An arginine in a glycine-rich loop marks the binding site on adenosylcobinamide kinase, a bacterial enzyme of vitamin B12 biosynthesis. Against it lies a minibinder of 63 residues, whose first helix makes most of the contacts. Every structure and every change in binding described here is a computational prediction, not an observation.

Target sequence: MQRGKITLIIGGGRSGKSSYGEALAKAIEGERFYIATAEVTDEEMAKRIEAHQKRREGLFSKTIEEPLDLAKALAKTEGASVVLLDCLTVWLGNVLHRRGLLDYYSEVEEFIEALKNNRTNLIIITNEVGQGIIPATQLSRHYRDHAGWLNQAVAQIADKVVWMVAGIPVVVKGGEV

Starting binder, the first lead: SREREREREELMREAAKVFLKILIFYHFFMDDPDDDGITPEILELLEKLQERAEELEEELKRQ

Modelled complex:
Amino acid sequence: MQRGKITLIIGGGRSGKSSYGEALAKAIEGERFYIATAEVTDEEMAKRIEAHQKRREGLFSKTIEEPLDLAKALAKTEGASVVLLDCLTVWLGNVLHRRGLLDYYSEVEEFIEALKNNRTNLIIITNEVGQGIIPATQLSRHYRDHAGWLNQAVAQIADKVVWMVAGIPVVVKGGEV
Amino acid sequence: SREREREREELMREAAKVFLKILIFYHFFMDDPDDDGITPEILELLEKLQERAEELEEELKRQ
């Protein structure tokens, strides 16, 4: 069975993880797909998301907008030479907003199962959500627990894990940068 | 009561929306170390979102 390579890119704020993921995708010739997880919530956020999309204009031939069902989004990636999934951080936030505070999220379980059967070259971006940005609340503690479990599960499946520190990639799993 | 439960659910949903906005801000405005998009005005927006999140947490504790 031929399984696609999975690279997980983890970093905090101002770490350069999206730029690094884009650079990895650019190095691979062919049809490049982008999975966008951000959900438009107001006019100011919409403007910033649009600007972010314009910055990468021309690099990706297809954008799959999927705020909730990442397993479904992955199923749409047949034919891609590389897929950039941006990002798990916002995606999990979407799940919590839609579903509330639960012990389990079927969206997460289905995504993890889809990753085990992944057939494309997949680059996944996630944040280490830093101190001081998110207030200490019940919701933030719940999010951090689930984000930690999610990142661990994805890292265990991934072939390569890269930790972004101040714009410098550090390979923590799977060999050289 | 069911009315109080519905009110709490609405507060929690609003809190989750504010939290999601903070996550989006963090990802799109603060990701790239070379990005000039972080201005005093944008940081003030983040501070207001953080204050709103804390306000909603306090309201939820009173429920």

The first design changes M to E at position 30 and D to T at position 31, at the end of helix 1. Both original residues hydrogen bond to the backbone of that arginine, target R14, and D31 also engages target S15, G16, K17 and S18. The result is less likely to bind, by the model. E30 takes over the salt bridge to target K17, but T31 finds no stable partner, so the lost backbone bonds probably matter.

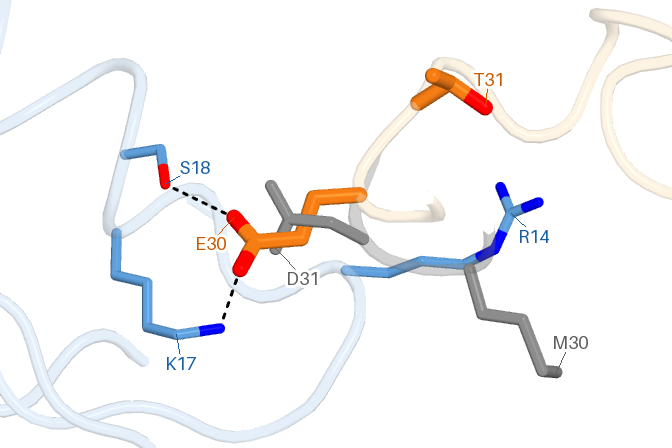
M to E at position 30 and D to T at position 31 near target R14, K17 and S18, with the old binder laid onto the new pose (old side chains gray, new orange, target blue). These views use one predicted model apiece and draw its polar contacts as dashes; only those that persist from model to model count as bonds in the text.

Next come A to M at position 15 and L to I at position 49, where the binder only grazes target L139 and M45, respectively. The model rates this design less likely to bind. M15 now rests on L139 and I49 stays peripheral, while binder E57 loses its hydrogen bond to the target Q138 backbone, a possible cause.

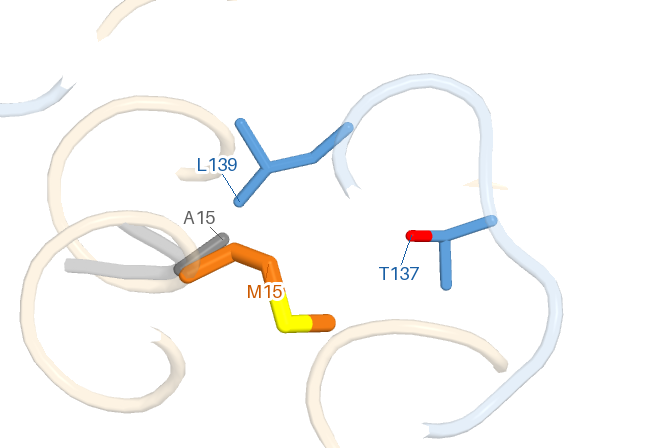
A to M at position 15, with target T137 and L139.

Another design has I to Y at position 38 and E to Y at position 57. I38, in a loop, brushes target R14; E57, in helix 2, lies against target T137 and bonds to Q138. Binding becomes less likely, by the model. The tyrosines pack against R14 and T137, but the Q138 bond disappears again, suggesting that packing does not replace it.

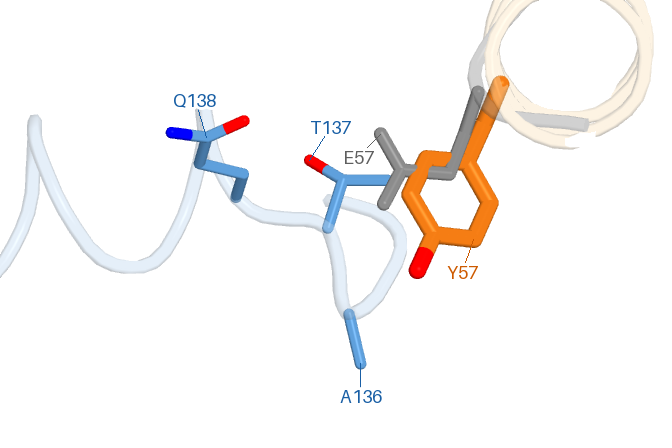
E to Y at position 57, with target A136, T137 and Q138.

A to H at position 16 and E to M at position 54 alter residues touching target H97 and P135, respectively. The model finds the design about as likely to bind as the current lead, still the starting sequence. M54 stays on P135, and H16 adds target L96, G100 and L139. The contacts do not explain why this wider reach brings no gain.

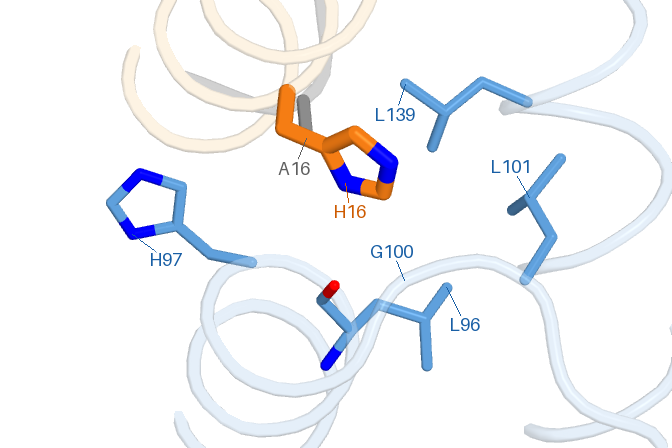
A to H at position 16, with target L96, H97, G100 and L139.

In helix 2, I to Q at position 42 and L to Y at position 45 replace two residues that hardly reach target E44. This design is more likely to bind, by the model, and becomes the current lead. Q42 remains marginal, whereas Y45 covers target D42, E44 and M45 and hydrogen bonds to D42. A long ring with a polar tip plausibly suits this partly acidic patch, though neither edit is tested alone.

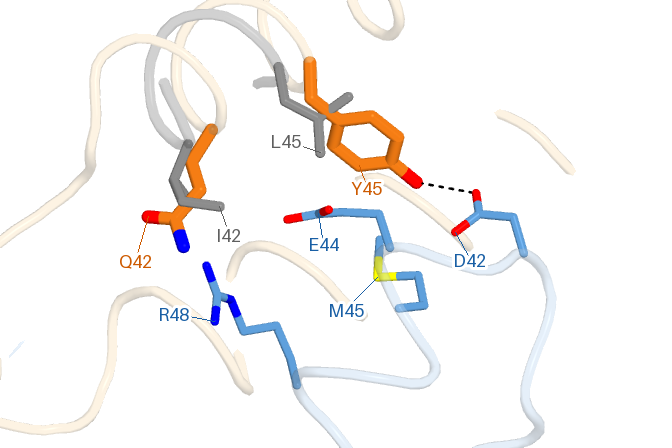
L to Y at position 45 and I to Q at position 42, with target D42, E44 and M45.

The next pair is A to L at position 16 and H to K at position 27. A16 touches target H97; H27 hydrogen bonds to target D86 and N127 and sits against C87 and V90. By the model, binding is more likely, and both edits join the current lead. L16 spreads over target L96, H97, G100 and L139, while K27 keeps the histidine's packing and forms a salt bridge with D86. Nonpolar burial, charge pairing or both may be responsible.

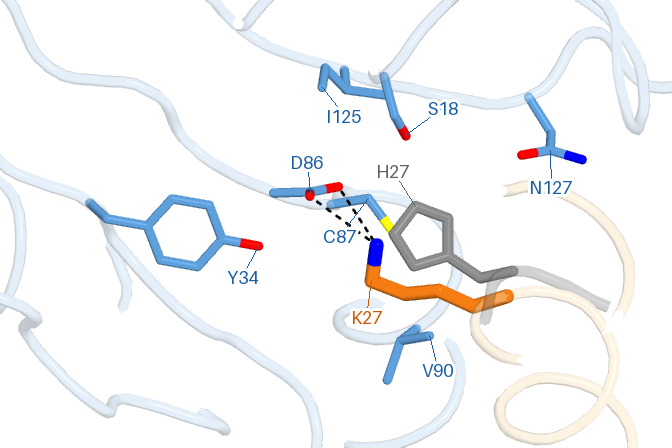
H to K at position 27, with target D86, C87, V90 and N127.

K to P at position 27 comes with E to I at position 57. K27 pairs with target D86, and E57 hydrogen bonds to target T137, Q138 and L139. The model makes this design far less likely to bind. The binder shifts, P27 has no lasting contact, and I57 merely rests on T137. Proline removes the charge and probably distorts the helix, while isoleucine's side chain cannot hydrogen bond.

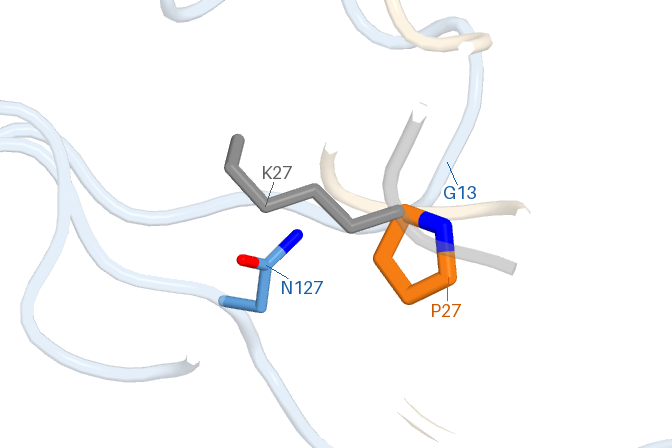
K to P at position 27, with target G13 and N127 and the old binder laid onto the new pose.

Now consider K to L at position 17 and M to I at position 30. Binder K17 leans on target H97, and M30 bonds through its backbone to target R14. The modelled likelihood of binding hardly moves, and the current lead stays. Both contacts survive, presumably because neither requires a particular side chain.

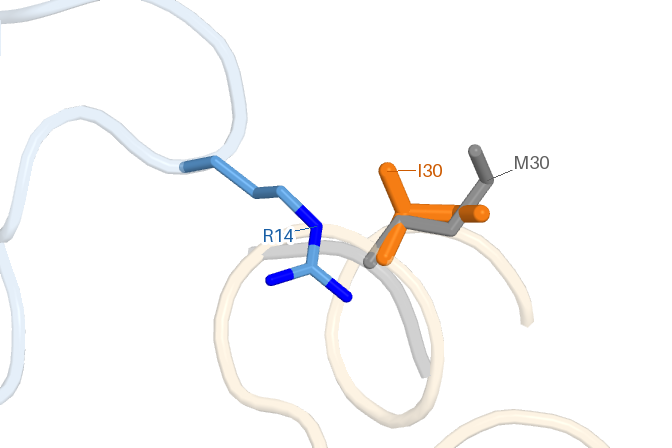
M to I at position 30, with target R14.

M to I at position 30 returns with M to I at position 12, where the methionines meet target R14 and L101, respectively. The design is about as likely to bind, by the model, and is set aside. I12 keeps L101 and I30 loosens from R14, suggesting that both positions tolerate another nonpolar residue.

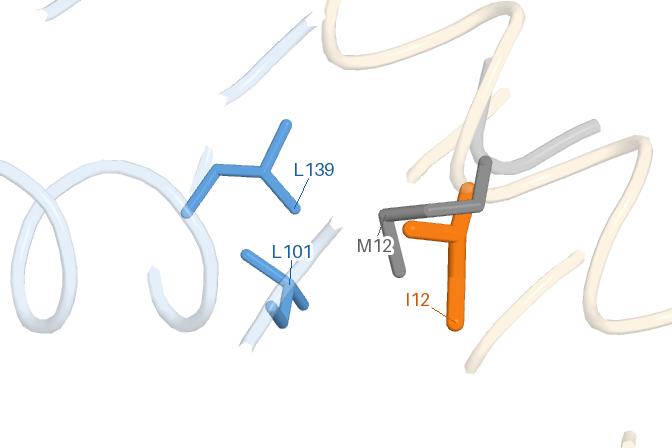
M to I at position 12, with target L101 and L139.

One design combines A to G at position 15, F to L at position 19 and E to D at position 57. A15 skims target L139, F19 contacts target L139, S140 and Y143, and E57 holds the target stretch from T137 to L139. The model judges it more likely to bind, making it the current lead. G15 stays marginal, L19 sits against target I134 and Y143, and D57 preserves the Q138 bond. Binder Y26 also regains a hydrogen bond to the target G13 backbone. Smaller side chains may let the helices settle, but no single edit can take the credit.

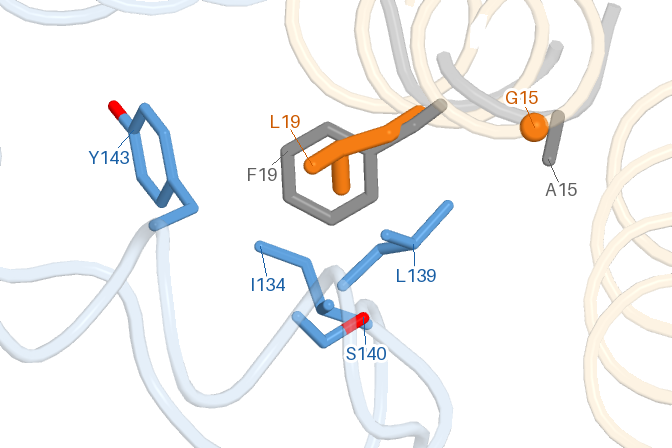
F to L at position 19 and A to G at position 15, with target I134, L139, S140 and Y143.

K to R at position 17 and K to R at position 21 exchange one lysine on target H97 and another loosely near target T41, D42 and M45. Binding is about equally likely in the model, so the current lead stands. R21 forms a salt bridge with D42 and bonds to the T41 backbone, but R17 draws away from H97 and binder Y45 loses its packing against D42. Gains and losses may cancel.

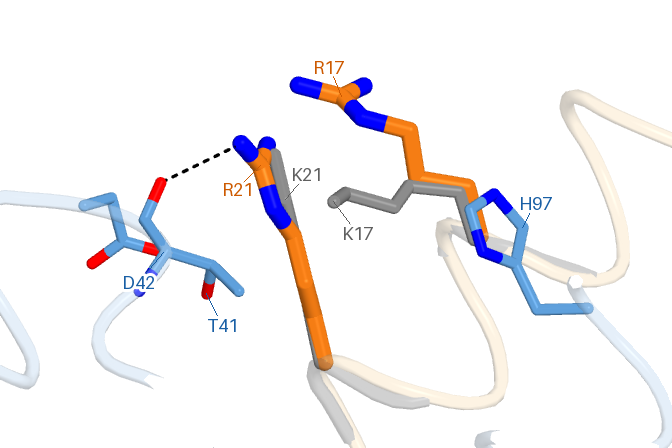
K to R at positions 17 and 21, with target T41, D42 and H97.

In the middle of helix 1 come L to M at position 20 and L to Y at position 23. L20 lies on target G93, N94 and H97, and L23 on target V129, I134 and Y143. This design is far less likely to bind, by the model. M20 keeps the same partners, but Y23 trades V129 for target T89, binder L19 leaves I134, and binder Y26 loses its G13 bond. The larger, more polar ring probably crowds a nonpolar pocket.

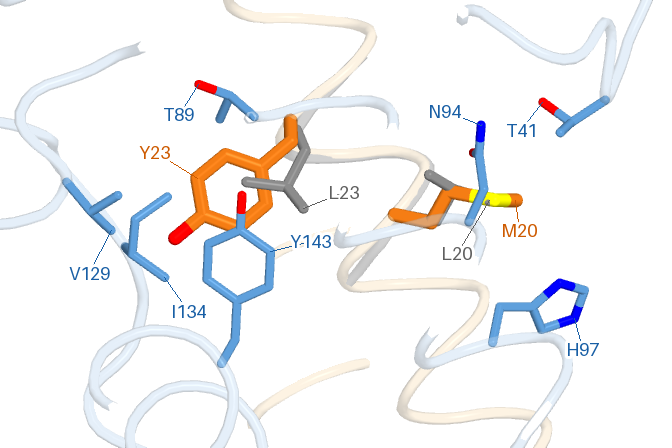
L to Y at position 23 and L to M at position 20, with target T89, H97, V129, I134 and Y143.

K to L at position 17 is next paired with I to Q at position 24. The lysine touches target H97, and the isoleucine target M45 and V90. The model sees binding as about equally likely, and neither edit is kept. Both new residues retain those partners and reach target T41, with Q24 hydrogen bonding to it and to the target E39 backbone. These bonds may just repay the cost of burying an amide.

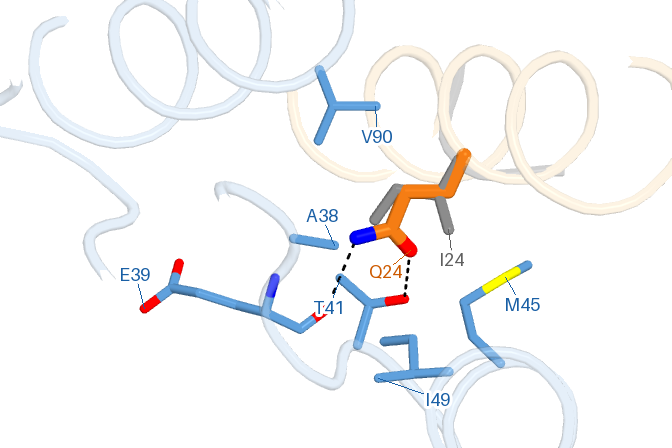
I to Q at position 24, with target E39, T41, M45 and V90.

Another design makes M to W at position 12, I to W at position 24 and F to L at position 25. M12 touches target L101, I24 target M45 and V90, and F25 also M45. By the model, binding is far less likely. Both tryptophans touch more of the target, yet L25 leaves M45, binder Y45 loses packing against target D42 and E44, and binder F28 loses its bond to target R48. The added bulk may push neighbors out of place.

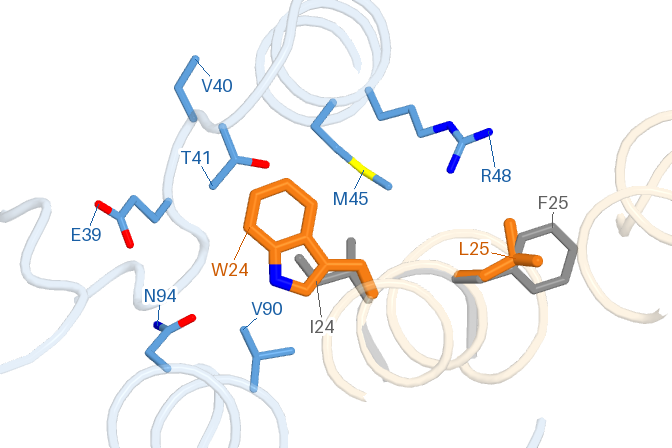
I to W at position 24 and F to L at position 25, with target E39, T41, M45, R48 and V90.

L to Q at position 16 accompanies A to I at position 53. L16 nestles among target L96, H97, G100, L101 and L139, while A53 scarcely meets target P135 and T137. The design comes out far less likely to bind, and the model cannot place it reliably. With no contacts to read, an amide in a largely nonpolar patch and crowding at position 53 are only candidate explanations.

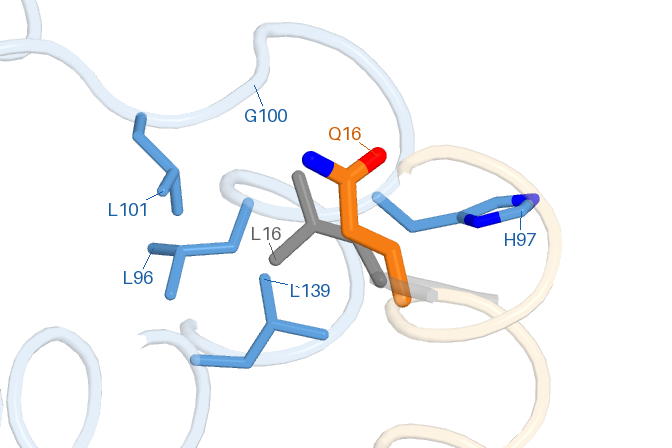
L to Q at position 16, with target L96, H97, L101 and L139.

Then come L to N at position 16, L to K at position 23 and F to H at position 28. L16 occupies that same patch, L23 meets target V129, I134 and Y143, and F28 meets target A38, R48, I49 and H52. The model again rates binding far less likely. No dependable pose emerges, plausibly because three nonpolar anchors turn polar at once.

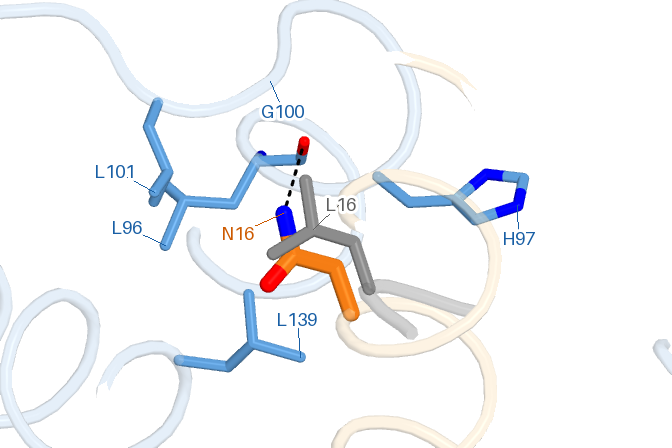
L to N at position 16, with target L96, H97, L101 and L139.

The best design is therefore the current lead, carrying G15, L16, L19, K27, Q42, Y45 and D57. By the model, it is far more likely to bind than the start, and its interface is predicted with confidence.

Final sequence: SREREREREELMREGLKVLLKILIFYKFFMDDPDDDGITPEQLEYLEKLQERAEELDEELKRQ

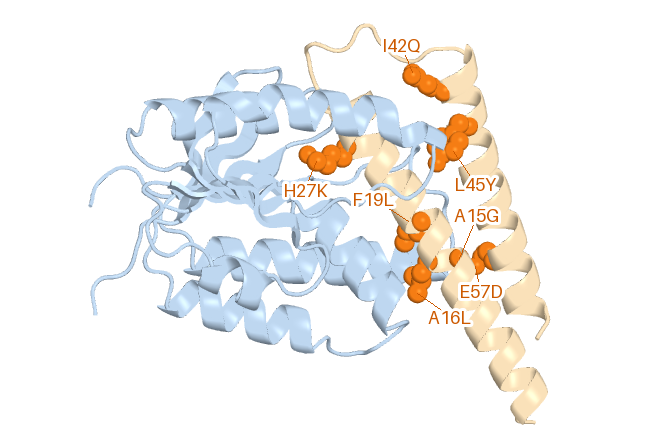
The whole final complex, with the target pale blue, the binder pale orange and side chains that differ from the start as orange spheres.

For this target, the predictions favor a nonpolar face on binder helix 1, with leucines at 16, 19, 20 and 23, a medium-sized residue at 24 and phenylalanines at 25 and 28. Around it they favor matched polar groups: binder K27 at target D86, binder Y26 and D31 at the target's glycine-rich loop and adjoining K17, binder Y45 at target D42, and an acidic residue at 57 beside the target Q138 backbone. Binder positions 17 and 21 appear tolerant of the edits tried. Although the edits come in groups, the predictions argue against proline at 27, large rings at 23 or 24, amides at 16, a charge at 23, and giving up the hydrogen bonds at 31 or 57.